# A nanobody on the PurS subunit of phosphoribosylformylglycinamidine synthase

The target is the PurS subunit of bacterial phosphoribosylformylglycinamidine synthase.

Target sequence: MKVRILVSFKDSVLDPQGQTVKNALHTMGYAAVKDVRQGKVFELDLEGATKKEAETLVPEIARRVLANPIIEKFDWEILKGRQGSSP

Starting nanobody, numbered sequentially along the chain: QVQLQESGGGLVQAGGSLRLSCAASGSSISIYEMDWDRQAPGKQRELVATIFTSGDTDYADSVKGRFTISRDNAKNTVYLQMNSLKPEDTAVYYCNAVDVPPGRGTKEYWGQGTQVTVSS

The two are predicted to dock like this:
Amino acid sequence: MKVRILVSFKDSVLDPQGQTVKNALHTMGYAAVKDVRQGKVFELDLEGATKKEAETLVPEIARRVLANPIIEKFDWEILKGRQGSSP
Amino acid sequence: QVQLQESGGGLVQAGGSLRLSCAASGSSISIYEMDWDRQAPGKQRELVATIFTSGDTDYADSVKGRFTISRDNAKNTVYLQMNSLKPEDTAVYYCNAVDVPPGRGTKEYWGQGTQVTVSS
Repeated sequence: MKVRILVSFKDSVLDPQGQTVKNALHTMGYAAVKDVRQGKVFELDLEGATKKEAETLVPEIARRVLANPIIEKFDWEILKGRQGSSP
Repeated sequence: QVQLQESGGGLVQAGGSLRLSCAASGSSISIYEMDWDRQAPGKQRELVATIFTSGDTDYADSVKGRFTISRDNAKNTVYLQMNSLKPEDTAVYYCNAVDVPPGRGTKEYWGQGTQVTVSS
């Protein structure tokens, strides 16, 4: 089973790189851009995991290893591969 | 939606113990990661203890060996046992429930907090 985990700053947390990008976009004339938030993407291969096992395992991995739970949040999804595995 | 109510705070002398409770309603705590956070006046909020849906636990270094998080699913309640309390443990303690269903983002539910004051 493949999963994708998206990690980003919580809404109340400053994102300095996002602010830098927003300022650059305003300078280029994209004044309608109100905010920019940068994030990280992780893709995990969970061979042999069931959906129920992933629902336990993925949040634990993300909160322990991939994200700082004080300043970051995450979302995740199961990727339905069309022939993702080979021996 | 889960609603959380903390209790068990109070004034205690250094070296003493307290047990905090977080009673939940509206949903079963078994589907959430449950956290205890604390915030002292003028300081940023600190994650103190976590119990994952797996039952495994994590602690901040400042409380390891002194604090124990546990849950009782039948009572829909999470506990924080605090032993060997120090004045620097003085804070408002918050219970937090975290849900991360696939494709729906992180959802956090917070209690109102309970004051713990540790006197020297």

Every structure here is a computed model, and every effect on binding is a computational estimate of the interface rather than a laboratory measurement.

## CDR1 and CDR3, facing R63 and D75

The first design pairs E33→P in CDR1 with G105→P in CDR3. Together they are predicted to enhance affinity, and both carry forward into the new baseline. E33 packs against the target's R63 and forms a salt bridge with it; P33 only grazes R63 and P59. At 105, a backbone hydrogen bond to the target's D75 gives way to slight contact, and the binder's G103 and R104 lose theirs to D75 too. V98 also stops packing on R63. In exchange, F52 now packs on R63, D58 on R64 and P102 on E55. The binder's D35 still pairs with R63, which may soften the loss of E33's charge, but the model cannot divide the credit between the two prolines.

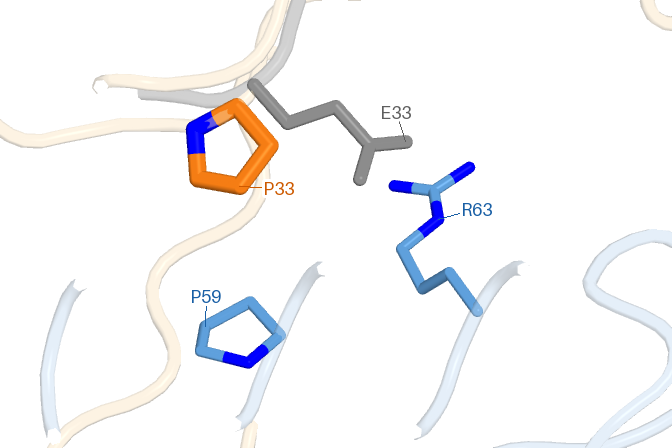
E33→P in CDR1, with the old side chain gray, the new one orange and the target's P59 and R63 blue. In every panel, a dashed line is a polar contact in that particular model; a bond that most other predictions lack is treated as absent in the text.

Next comes T106→S, alone, in CDR3. Here's the deal with this variant: it is predicted to bind the target better, and S106 joins the baseline. The contacts don't say why. Threonine and serine alike use the side chain to hydrogen-bond with the backbone of the target's F74 and with D75, while the residue's own backbone also bonds to D75. Serine keeps the hydroxyl and drops a methyl group, so a little relief from crowding is possible, but that is only a guess.

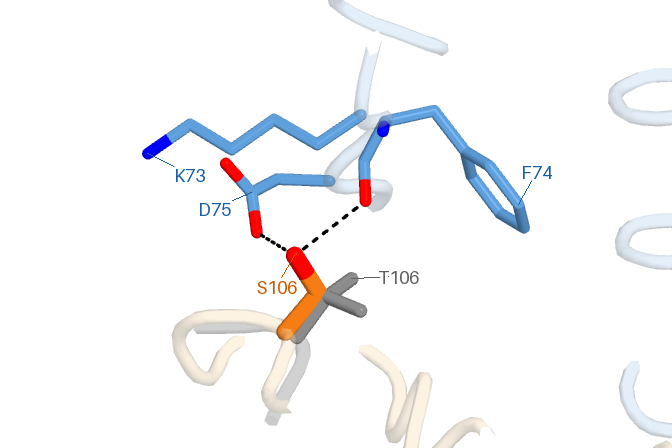
T106→S in CDR3, beside the target's K73, F74 and D75.

## The R64 contact and the E55–W76 patch

For D58→N in CDR2 combined with P102→N in CDR3, predicted binding to the target is much lower, so the baseline stays put. In that baseline, D58 packs on the target's R64 and forms a salt bridge with it, while P102 packs on E55 and W76. The model of the double variant is too uncertain for its contacts to be read. Asparagine is neutral, so the charge pairing with R64 must go, and at 102 it puts a polar group where a nonpolar one sat. Either change could hurt, and this design cannot separate them.

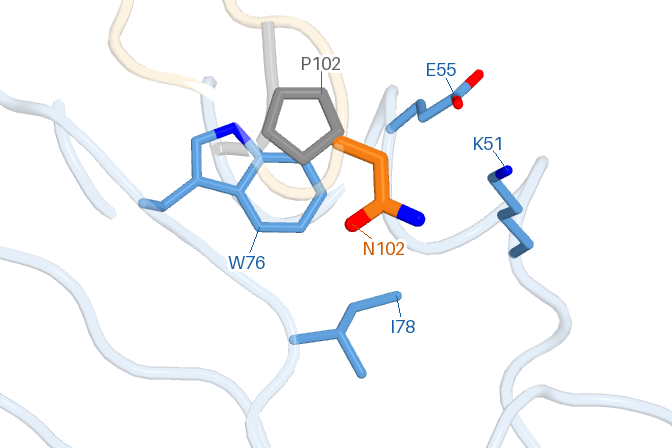
P102→N in CDR3, near the target's K51, E55, W76 and I78.

P102→L is a single substitution in CDR3. It seems to diminish affinity severely, by the same kind of prediction, and P102 is retained. Leucine is nonpolar, like the proline that packs on the target's E55 and W76, yet the model gives no reliable placement for it. Nonpolar character alone therefore appears insufficient here; proline's compact, rigid shape may be part of what suits this patch.

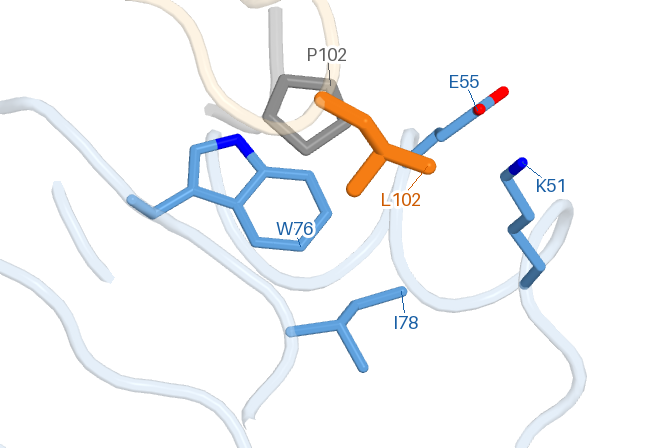
P102→L in CDR3, with the target's K51, E55, W76 and I78.

Another design joins F52→E in CDR2 to S106→G in CDR3. The short version on this variant: it is predicted to bind the target far worse, and neither substitution is kept. F52 lays its ring against the target's E60, R63 and R64, and S106 holds the hydrogen bonds to F74 and D75 described above. The variant's own interface can't be modelled with confidence. Glutamate swaps an aromatic surface for a charge, and glycine has no side chain to bond with, so either loss could contribute.

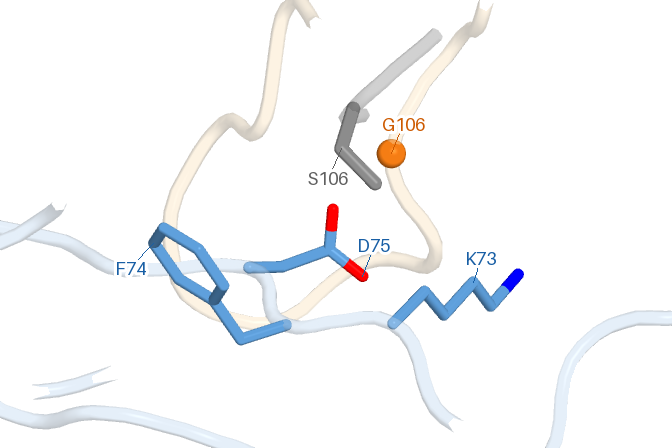
S106→G in CDR3, laid onto the earlier design's pose, with the target's K73, F74 and D75.

For T50→E with F52→Y, both in CDR2, binding to the target is predicted to be much lower, and the baseline is unchanged. T50 makes only a marginal contact with the target's R63, whereas F52 packs on E60, R63 and R64. On paper the pair looks reasonable: glutamate is opposite in charge to R63, and tyrosine keeps the aromatic ring while adding a hydroxyl. The new complex is not resolved well enough to show what goes wrong, or which residue is responsible.

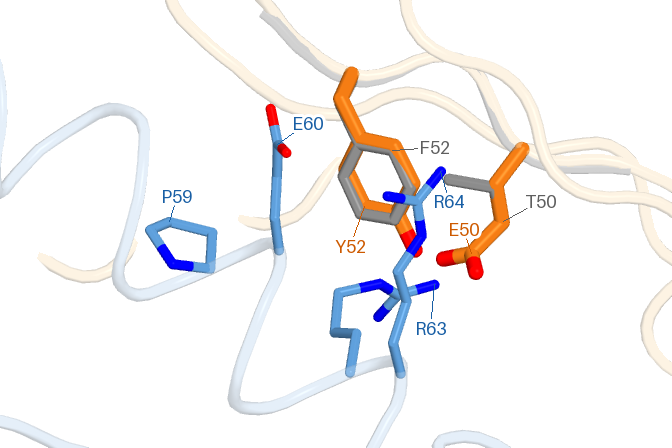
F52→Y and T50→E in CDR2, laid onto the earlier design's pose, with the target's P59, E60, R63 and R64.

D58→N now appears by itself. It seems to diminish affinity, as predicted, and D58 remains in the baseline. The aspartate's salt bridge with the target's R64 disappears, and its packing there shrinks to a light touch. Asparagine is close in size but uncharged, so losing the attraction to R64 is the likely cost. The predicted drop is smaller than that of the earlier D58→N and P102→N pair, which suggests that P102→N adds to the damage there.

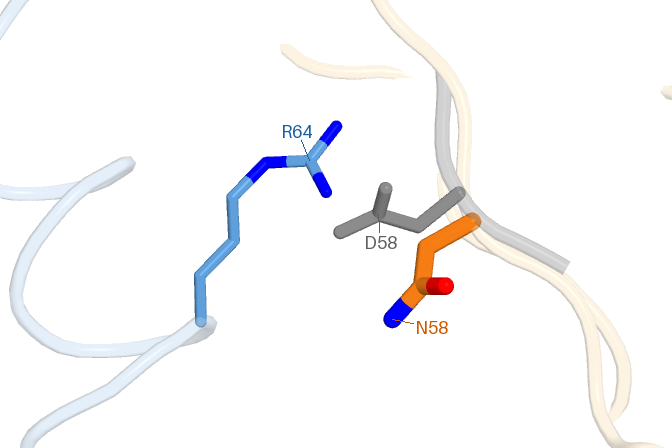
D58→N in CDR2, opposite the target's R64.

## CDR2 and CDR3 across the helix and strand

D56→S in CDR2 and S106→M in CDR3 are tried together. What to know about this variant: it is predicted to bind the target better, so both substitutions enter the baseline. D56 has a salt bridge with the target's R64 but sits close to E60, which has the same charge. S56 hydrogen-bonds to R64 instead. M106 gives up the serine side chain's hydrogen bonds to F74 and D75, packs on K73 and F74, and keeps the backbone bond to D75. Relief from repulsion at E60 and added nonpolar contact at F74 could both help, though neither is isolated.

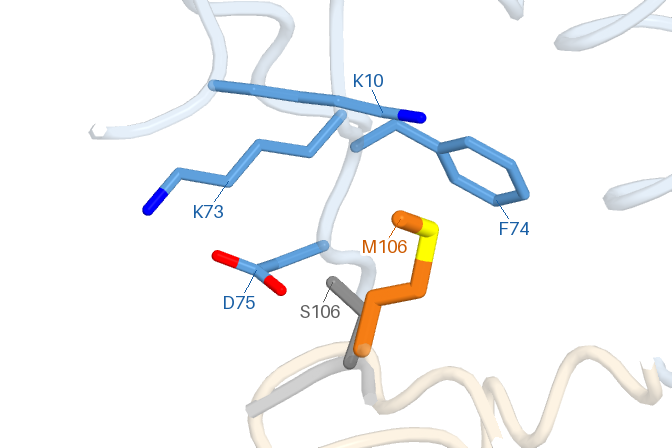
S106→M in CDR3, near the target's K10, K73, F74 and D75.

For T57→G in CDR2 plus P102→A in CDR3, predicted binding to the target is lower, and the baseline holds. The backbone hydrogen bond from T57 to the target's R64 is replaced by faint contact from G57. A102 still packs on W76 but no longer on E55. The binder's S56 picks up a hydrogen bond to E60, which evidently does not compensate. Alanine is smaller than proline and covers less surface, a plausible part of the loss, but the glycine may matter as much.

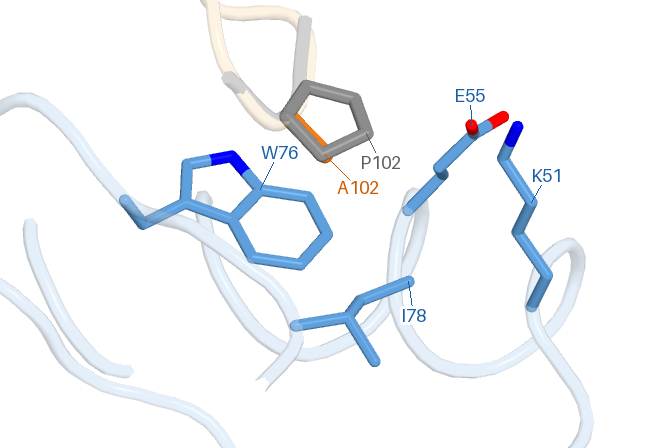
P102→A in CDR3, with the target's K51, E55, W76 and I78.

D35→S in CDR1 is paired with P101→Y in CDR3. The prediction is that this combination diminishes affinity, and the baseline keeps D35 and P101. D35 forms a salt bridge with the target's R63; S35 has no charge to offer and makes only slight contact. Y101 reaches toward K51, E55 and W76 without settling firmly on any of them, while neighboring P102 loses its packing on E55. S56 gains a bond to E60. The lost charge pairing is a reasonable suspect, though the tyrosine may share the blame.

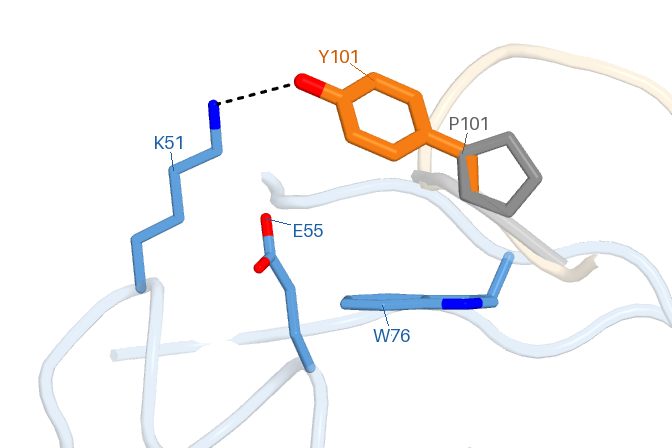
P101→Y in CDR3, near the target's K51, E55 and W76.

## K10 and the helix around E60

E108→D is a lone substitution at the end of CDR3. As for this variant, it is predicted to bind the target worse, so E108 stays. The glutamate forms a salt bridge with the target's K10, and the aspartate makes no lasting contact with the target. The charge is the same but the side chain is shorter, so D108 probably falls short of K10.

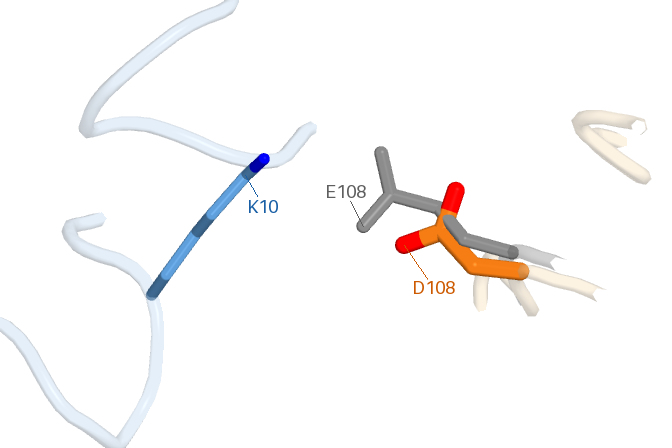
E108→D in CDR3, opposite the target's K10.

For S54→P in CDR2, binding to the target is predicted to be much lower, leaving the baseline as it was. S54 hydrogen-bonds to the target's E60. P54 packs on T56 instead, and the binder's S56 switches its hydrogen bond from R64 to E60. Proline is bulkier than serine and has no hydroxyl, so it can't replace the original bond, and its size may disturb this part of CDR2.

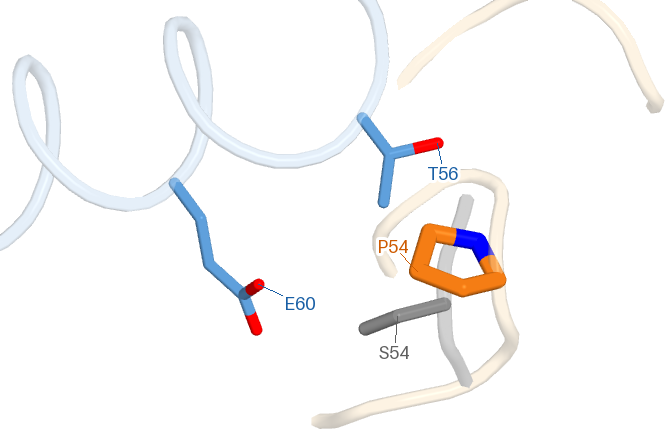
S54→P in CDR2, with the target's T56 and E60.

T50→I and D58→I place two isoleucines in CDR2. Together they seem to leave affinity about where it was, according to the prediction, and the baseline is not replaced. I50 packs on the target's P69, where T50 has only a faint contact with R63. I58 still packs on R64 but loses the aspartate's salt bridge, and S56 gains a hydrogen bond to E60. New nonpolar contact may offset the missing charge pair.

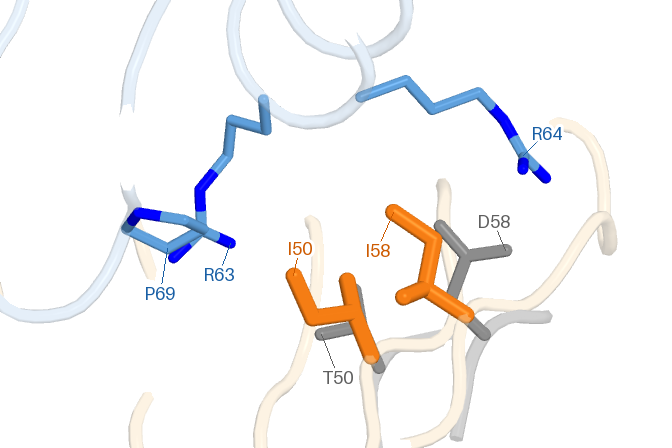
D58→I and T50→I in CDR2, with the target's R63, R64 and P69.

## CDR3 at W76 and CDR2 at E60

P102→Y is tested alone in CDR3. The story with this variant is that it is predicted to bind the target far worse, and the proline stays. P102 packs on the target's E55 and W76; the tyrosine's position cannot be modelled reliably. An aromatic ring might be expected to suit W76, but tyrosine is much larger than proline and may not fit the space.

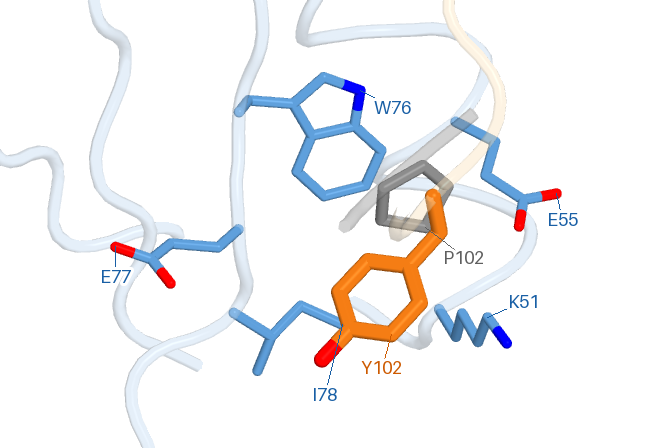
P102→Y in CDR3, near the target's K51, E55, W76, E77 and I78.

For S54→T in CDR2, predicted binding to the target is much lower, and S54 is kept. The contacts do not account for this: T54 preserves the hydrogen bond to the target's E60, and S56 even adds one of its own. Threonine carries an extra methyl group, so crowding is possible, but the model doesn't show it directly.

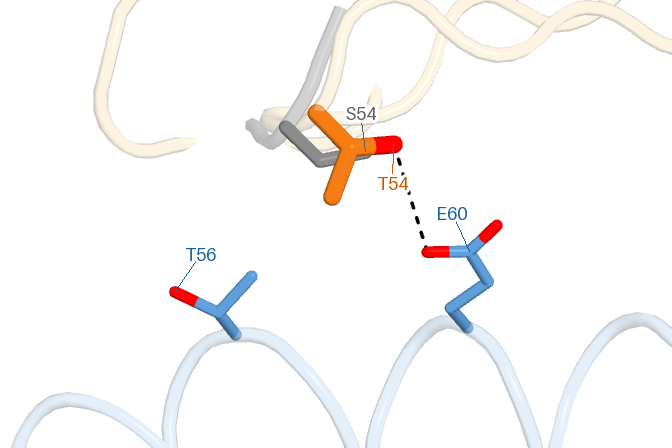
S54→T in CDR2, with the target's T56 and E60.

G103→L, in CDR3, seems to diminish affinity sharply in the prediction, so the baseline retains glycine. The backbone-to-backbone hydrogen bond with the target's W76 survives, and L103 gains packing on E77. Meanwhile the binder's P102 loses its packing on E55. Glycine has no side chain, so leucine's added bulk may disturb the neighboring proline.

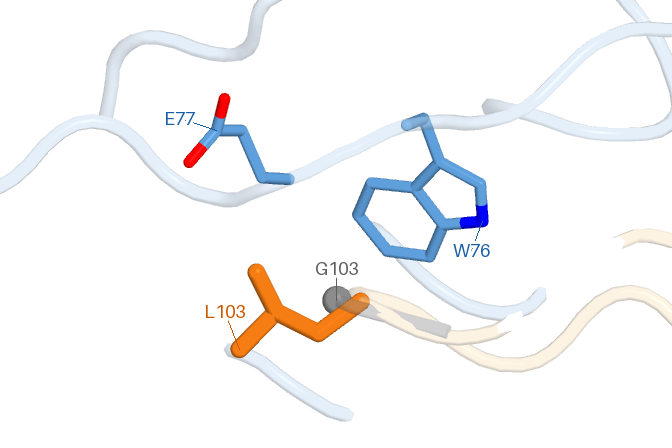
G103→L in CDR3, near the target's W76 and E77.

D35→N in CDR1 is combined with F52→L in CDR2. In short, this variant is predicted to bind the target far worse, and both original residues remain. D35 pairs with the target's R63, and F52 packs on E60, R63 and R64. No dependable set of new contacts emerges. Asparagine lacks the charge that attracts R63, and leucine lacks an aromatic ring; the two effects can't be told apart.

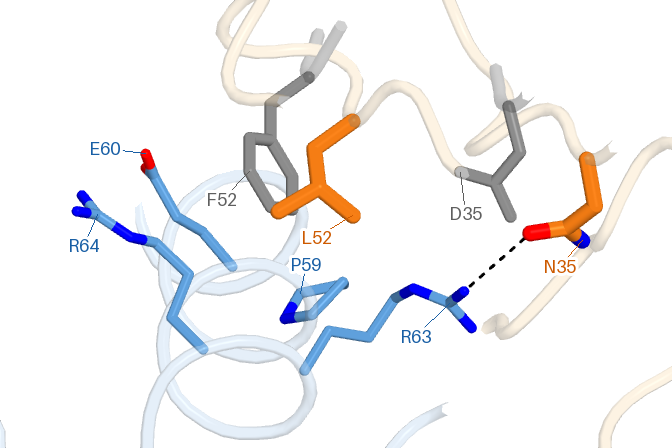
F52→L in CDR2 and D35→N in CDR1, with the target's P59, E60, R63 and R64.

For S54→N with S56→P, both in CDR2, binding to the target is predicted to be lower, and the baseline stands. N54 packs on the target's T56 rather than hydrogen-bonding to E60, and P56 makes only light contact with E60 and R64 where S56 has a hydrogen bond to R64. Losing both polar contacts plausibly explains the drop, without showing which matters more.

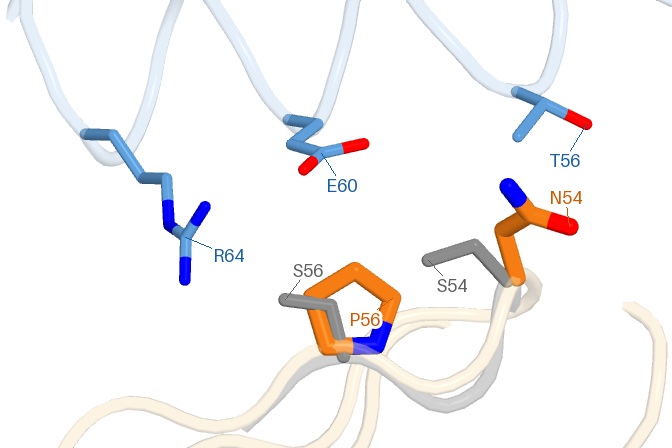
S54→N and S56→P in CDR2, near the target's T56, E60 and R64.

S54→R in CDR2 is joined by V100→E in CDR3. The pair seems to diminish affinity strongly, again by prediction, and the baseline is retained. V100 packs on the target's P59 and F74 and makes a backbone hydrogen bond to W76. Arginine could in principle attract E60, but glutamate puts a charge in V100's nonpolar setting, a likely liability. With the complex poorly defined, the effects stay entangled.

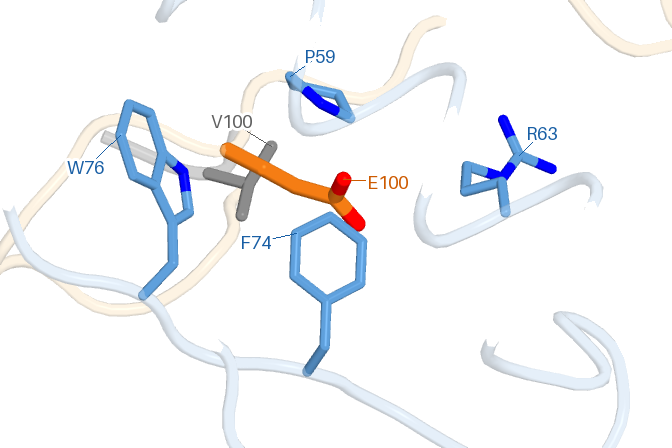
V100→E in CDR3, with the target's P59, R63, F74 and W76.

## The final complex

The overall best is the design that adds D56→S and S106→M to the earlier gains. Relative to the start it carries E33→P, D56→S, G105→P and T106→M, and it is predicted to bind far better, with moderate confidence in the modelled interface.

Final nanobody: QVQLQESGGGLVQAGGSLRLSCAASGSSISIYPMDWDRQAPGKQRELVATIFTSGSTDYADSVKGRFTISRDNAKNTVYLQMNSLKPEDTAVYYCNAVDVPPGRPMKEYWGQGTQVTVSS

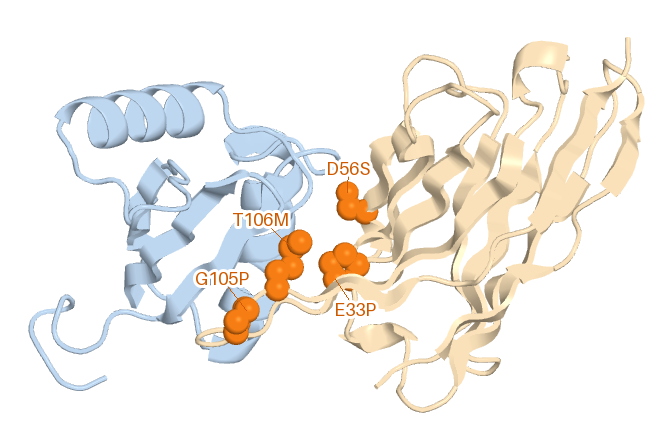
The whole final complex, target pale blue and binder pale orange, with the side chains that differ from the start as orange spheres.

## What PurS wants from a binder

The predictions favor acids opposite the target's basic residues. E108 appears to need glutamate's length to reach K10. D58 suits R64 better than asparagine does, although isoleucine there, paired with T50→I, holds level. D35 opposite R63 looks worth keeping, but both of its replacements come with a second substitution.

In CDR3, P102 is the clearest position to preserve: leucine and tyrosine each fail alone, and asparagine and alanine do poorly in pairs. G103 favors having no side chain, and V100 probably needs to stay nonpolar against P59 and F74. Position 106 tolerates change: serine improves on threonine, and methionine does well alongside D56→S.

In CDR2, S54 is best left as a small serine, since even threonine is predicted to cost a great deal. F52 is probably important for covering E60, R63 and R64, though it is never tested alone. Near E60, the predictions favor avoiding another negative charge at 56, with the same caution about paired substitutions. More broadly, they warn against adding bulk at 54, 102 or 103, and against judging a substitution by its contacts alone.